The target is a bacterial core-binding (CB) domain-containing protein.

Target sequence: MATLKLTIFKAKVLKDGRHKIRVAVCHKQETCYIITRFIIDNLSQFKNGQVVKRPDAAMINTKLRNLLNKYQERLDKIDNPGIYSCTQLKDFILRESMDTQGESFKSVCDAYIEELFKNSKTNYANMMRESEAHFLKFLRGDVRLVDITPELIEQYAAYLEKRIGAGRHWG

Starting minibinder sequence: MTFEEYRRALLDIVRRYGERYARLHRRELAEAGGGDLAEVMRAHGRRMRVLRQLRRFVLLVIAVVERVRRARARARQ

All structures here are computed, so read every effect on binding as a prediction, not a measurement.

Q: The first round changes R to Y at position 16 and Y to V at position 17, in the binder's first helix. What happens?

A: Predicted affinity is about the same, so the starting design remains the reference, the best so far. R16 forms a salt bridge with the target's E154, and Y17 lies against its A157 and E161. Neither replacement keeps a steady contact, suggesting that these interactions are dispensable.

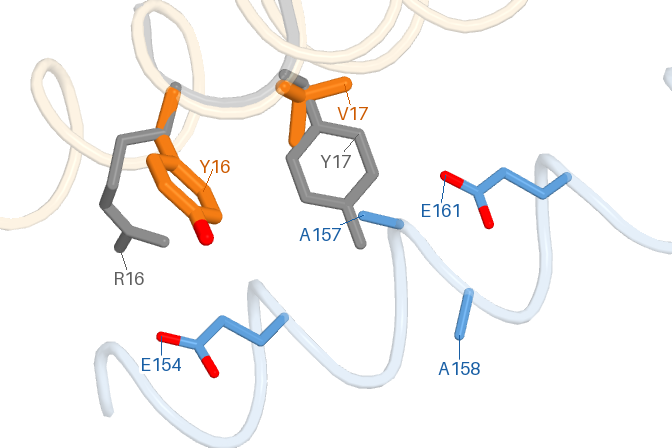
Binder replacements R to Y at position 16 and Y to V at position 17 appear with old side chains gray, new ones orange, and target E154, A157 and E161 blue. Dashes in these pictures mark polar contacts in a single prediction; the description keeps to bonds found in a majority of the models.

Q: What about V to A at position 68 with R to K at position 72, late in the second helix?

A: The pair is predicted to be tolerated, and the reference stands. Alanine gives up valine's packing against target V108 and L145. Lysine keeps the positive charge but loses arginine's salt bridge to target E103.

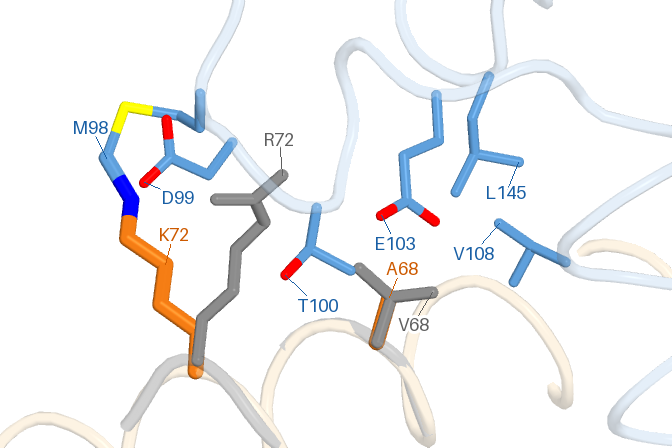
V to A at position 68 and R to K at position 72, beside target E103, V108 and L145.

Q: How does A to T at position 9, in the first helix, fare with R to L at position 49, in the second?

A: The modelled interface holds level, and neither is kept. Threonine rests against target P150, which alanine only grazes. Leucine meets target I164 as arginine does, so that contact seems not to need a charge.

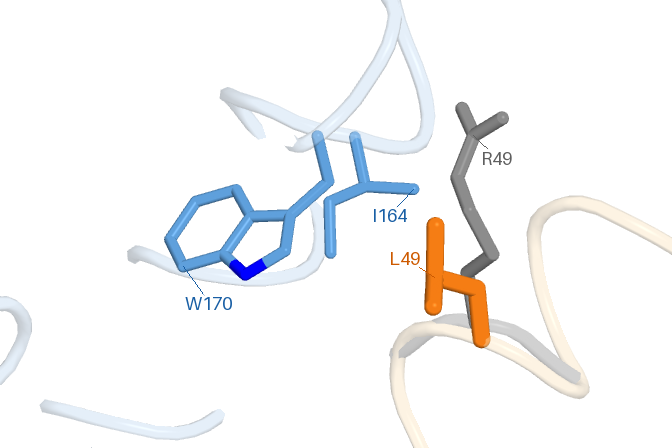
R to L at position 49, near target I164 and W170.

Q: What follows from I to K at position 13, in the first helix, and R to I at position 47, in the second?

A: There is no clear predicted gain or loss, so the reference stays. Lysine loses isoleucine's contact with target I153 and bridges to E154, while binder R16 loses its own bridge there, perhaps an even trade. I47 lacks arginine's hydrogen bond to the target's A166 backbone.

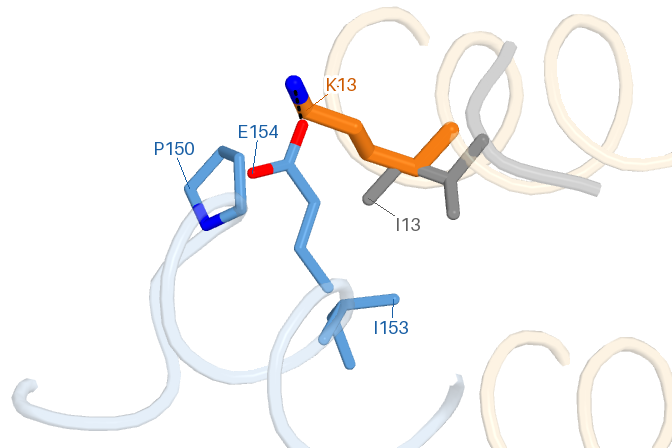
I to K at position 13, with target P150, I153 and E154.

Q: Suppose L goes to R at position 10, in the first helix, and L to I at position 60, in the second?

A: The combination is computed to be neutral and is set aside. Arginine preserves leucine's packing with target P150 and I153 and adds a hydrogen bond to the I148 backbone, which binder Y6 releases. L60 reaches target C109, Y112, M128, S131 and E132, whereas isoleucine, branching nearer the backbone, retains only M128.

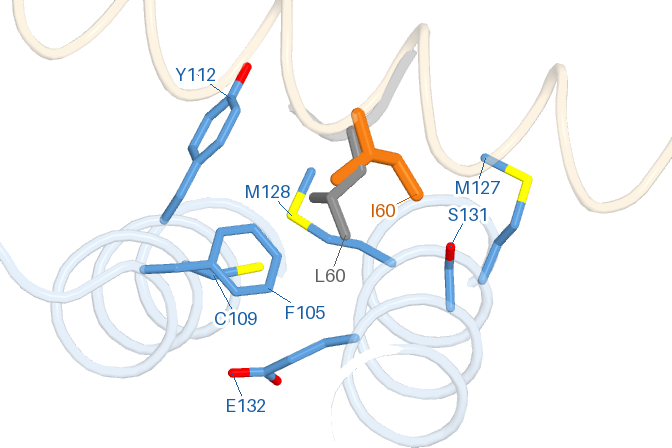
L to I at position 60, among target C109, Y112, M128, S131 and E132.

Q: This round pairs I to E at position 13 with V to A at position 58, one in each helix. How does it compare?

A: Predicted affinity holds steady, as does the reference. Glutamate still touches target I153 but leaves P150 and puts a negative charge beside E154. The contacts do not explain why no penalty shows. Alanine loses only valine's glancing contact with target I153.

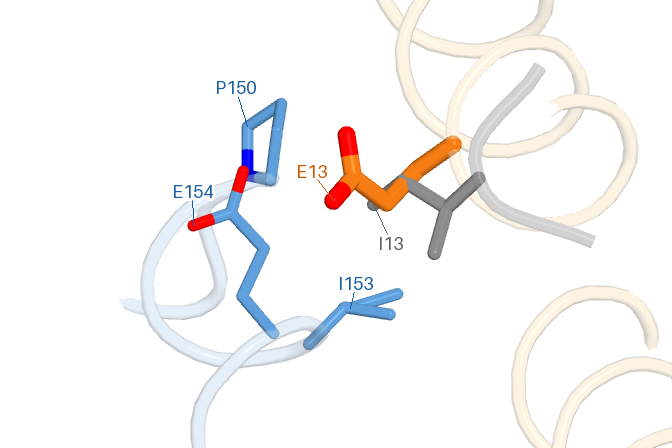
I to E at position 13, next to target P150, I153 and E154.

Q: What do Y to D at position 6 and Y to R at position 21 do in the first helix?

A: They are predicted to be tolerated, without displacing the reference. The short aspartate loses tyrosine's hydrogen bond to the target's I148 backbone. R21 turns a hydrogen bond with target E161 into a salt bridge, but binder R20 loses its bridge there, so the arginines may simply swap roles.

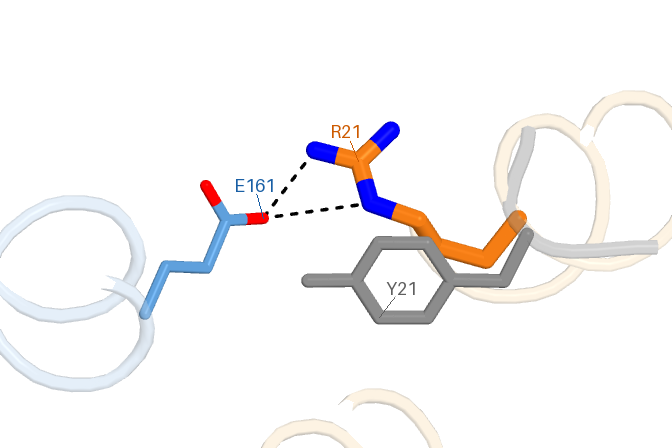
Y to R at position 21, with target E161.

Q: And R to Y at position 49 with L to E at position 60, both in the second helix?

A: The modelled interface neither improves nor deteriorates, and neither carries forward. Tyrosine keeps arginine's contact with target I164 and adds W170. Glutamate loses leucine's packing with target Y112 and E132 but hydrogen-bonds to S131, which may help accommodate its charge.

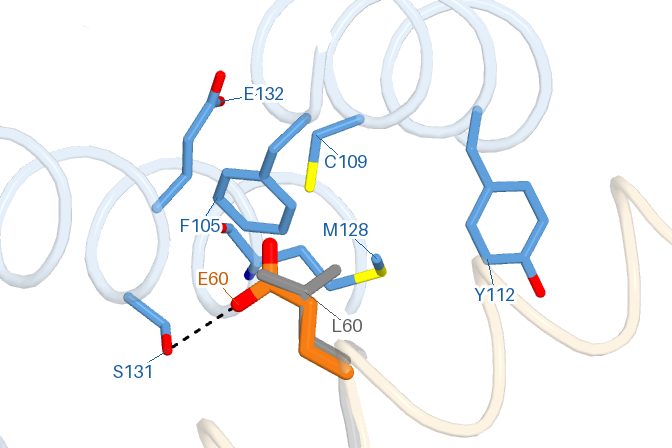
L to E at position 60, near target Y112, M128, S131 and E132.

Q: What comes of the second-helix neighbors A to S at position 63 and V to I at position 64?

A: Their computed effect is neutral, leaving the reference in place. Serine, like alanine, sits against target Y112. Isoleucine keeps valine's contacts with target V108, C109, Y112 and L145 and also reaches F105, so this hydrophobic pocket appears to have room for an extra carbon.

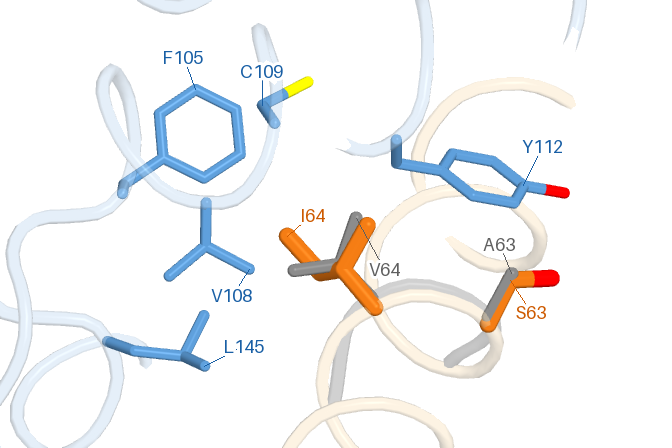
A to S at position 63 and V to I at position 64, against target F105, V108, Y112 and L145.

Q: What if V to I at position 64 comes with R to E at position 20, in the first helix?

A: Predicted affinity is essentially unchanged, and the reference remains. Isoleucine again adds target F105 to valine's contacts. Reversing the charge at binder position 20 removes the salt bridge to target E161, hinting that the bridge contributes little.

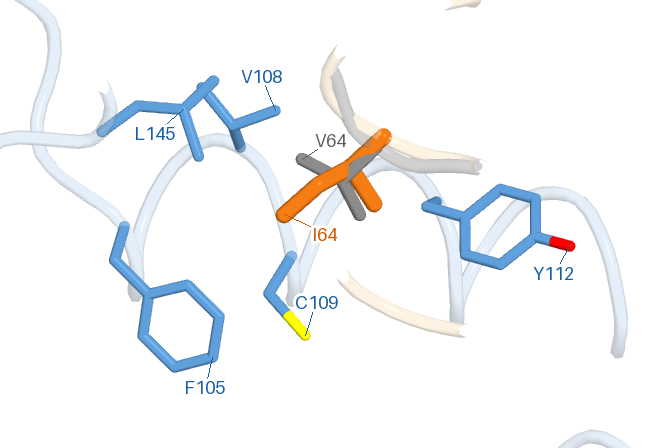
V to I at position 64, among target F105, V108, C109, Y112 and L145.

Q: How does the second helix take R to E at position 49 and F to L at position 57?

A: The modelled interface improves, and this design becomes the reference. Glutamate retains arginine's contact with target I164. Leucine keeps phenylalanine's contacts with target F135 and Y156 but loses F105, I153 and a backbone hydrogen bond to S131. Meanwhile, binder Q53 gains a hydrogen bond to target H134. The smaller side chain may let the helix settle differently, though neither replacement can be credited alone.

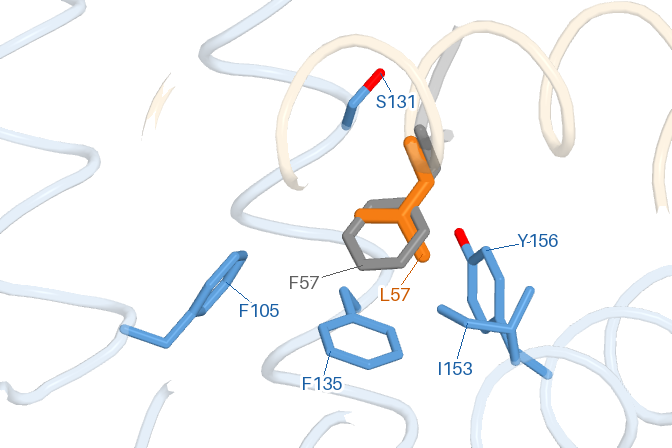
F to L at position 57, with target F105, S131, F135, I153 and Y156.

Q: Building on that design, what about L to I at position 24, in the first helix, and Q to R at position 53, in the second?

A: Both together are predicted to be tolerated, but are not adopted. Isoleucine leaves leucine's partner, target G171, and just brushes R168. Arginine trades glutamine's hydrogen bonds with target H134 and R163 for packing against H134 and I164, while keeping L160.

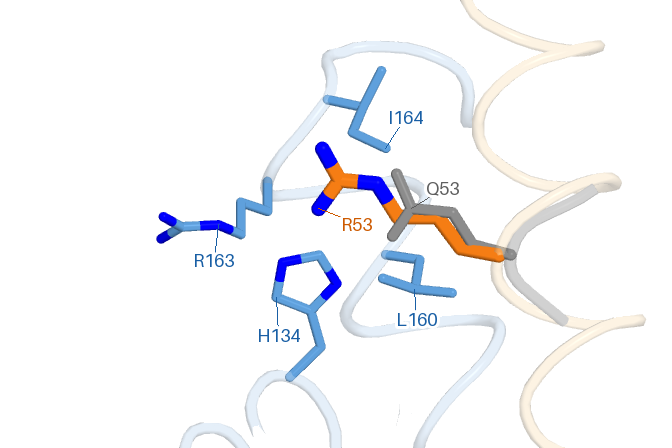
Q to R at position 53, beside target H134, L160, R163 and I164.

Q: What results from L to W at position 10 and V to W at position 64, one in each helix?

A: The predicted loss is large, and the reference is retained. W10 exchanges leucine's contact with target P150 for I148. W64 gains target L145 but loses valine's contacts with C109 and Y112. Hydrogen bonds from binder Y6 to target I148 and from binder Q53 to target R163 also vanish. Since arginine at 10 and isoleucine at 64 are tolerated earlier, rigid, bulky rings may be the problem, although either tryptophan could be responsible.

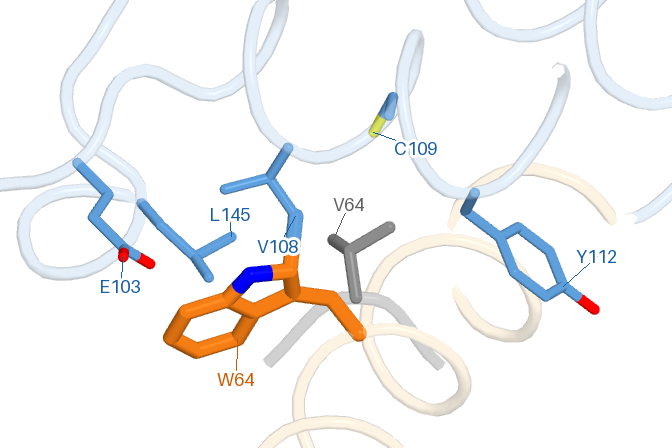
V to W at position 64, with target V108, C109, Y112 and L145.

Q: Consider L to E at position 24, in the first helix, with R to N at position 56, in the second. What changes?

A: Predicted affinity stays comparable, so the reference continues. Glutamate gives up leucine's contact with target G171 and only skims R168. Asparagine keeps arginine's contact with target M128 but not M127, while binder R52 gains a possibly compensating salt bridge to target E130.

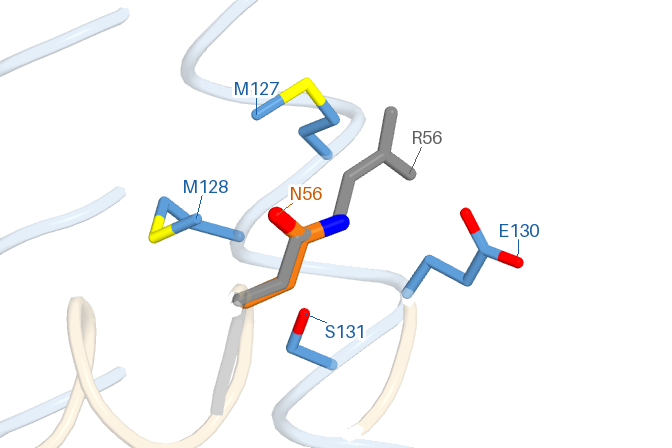
R to N at position 56, near target M127, M128 and E130.

Q: What is the effect of R to T at position 56 and R to V at position 69, both in the second helix?

A: The pair is computed to be favorable and forms the new reference. Threonine keeps arginine's contacts with target M127 and M128 and adds S131, to which binder L57 now makes a backbone hydrogen bond. R69 hardly reaches target T100 and Q101, whereas valine nestles against M98. Compact side chains with methyl groups may suit these methionines, but the separate contributions are unknown.

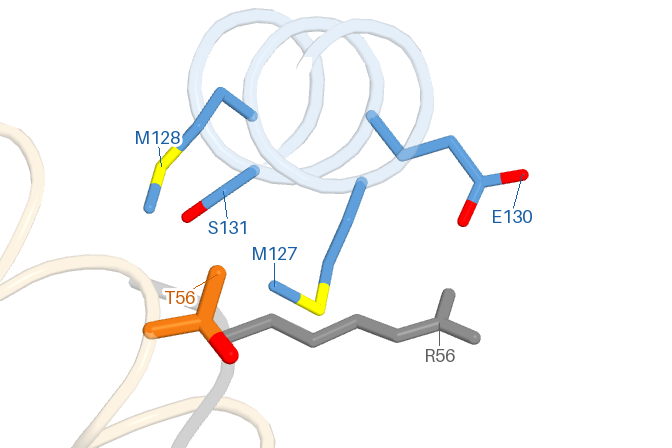
R to T at position 56, with target M127, M128 and S131.

The best design overall therefore carries R to E at position 49, R to T at position 56, F to L at position 57 and R to V at position 69. Its modelled interface is confident, and its predicted gain over the start is large.

Final sequence: MTFEEYRRALLDIVRRYGERYARLHRRELAEAGGGDLAEVMRAHGRRMEVLRQLRTLVLLVIAVVERVVRARARARQ

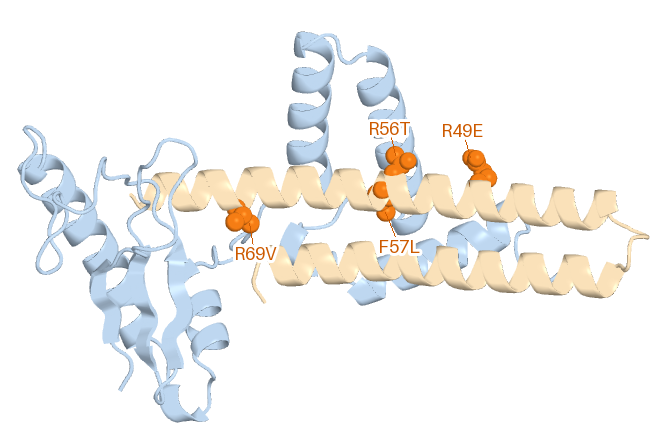
The final complex shows the target in pale blue, the binder in pale orange and side chains that differ from the start as orange spheres.

For this target, the predictions favor a second helix bearing modest, mostly hydrophobic side chains: leucine at 57 against target F135 and Y156, valine or isoleucine at 64 against V108, C109 and Y112, threonine at 56 against M127 and M128, and valine at 69 against M98. Binder L60 also spans this surface, though it accepts isoleucine or glutamate. In the first helix, L10 and I13 cover target P150 and I153 but tolerate some charged replacements. Binder arginines 16, 20 and 72 complement target E154, E161 and E103, yet each bridge appears expendable. Rearranging those charges brings no predicted advantage, and the combination to avoid is tryptophan at both 10 and 64.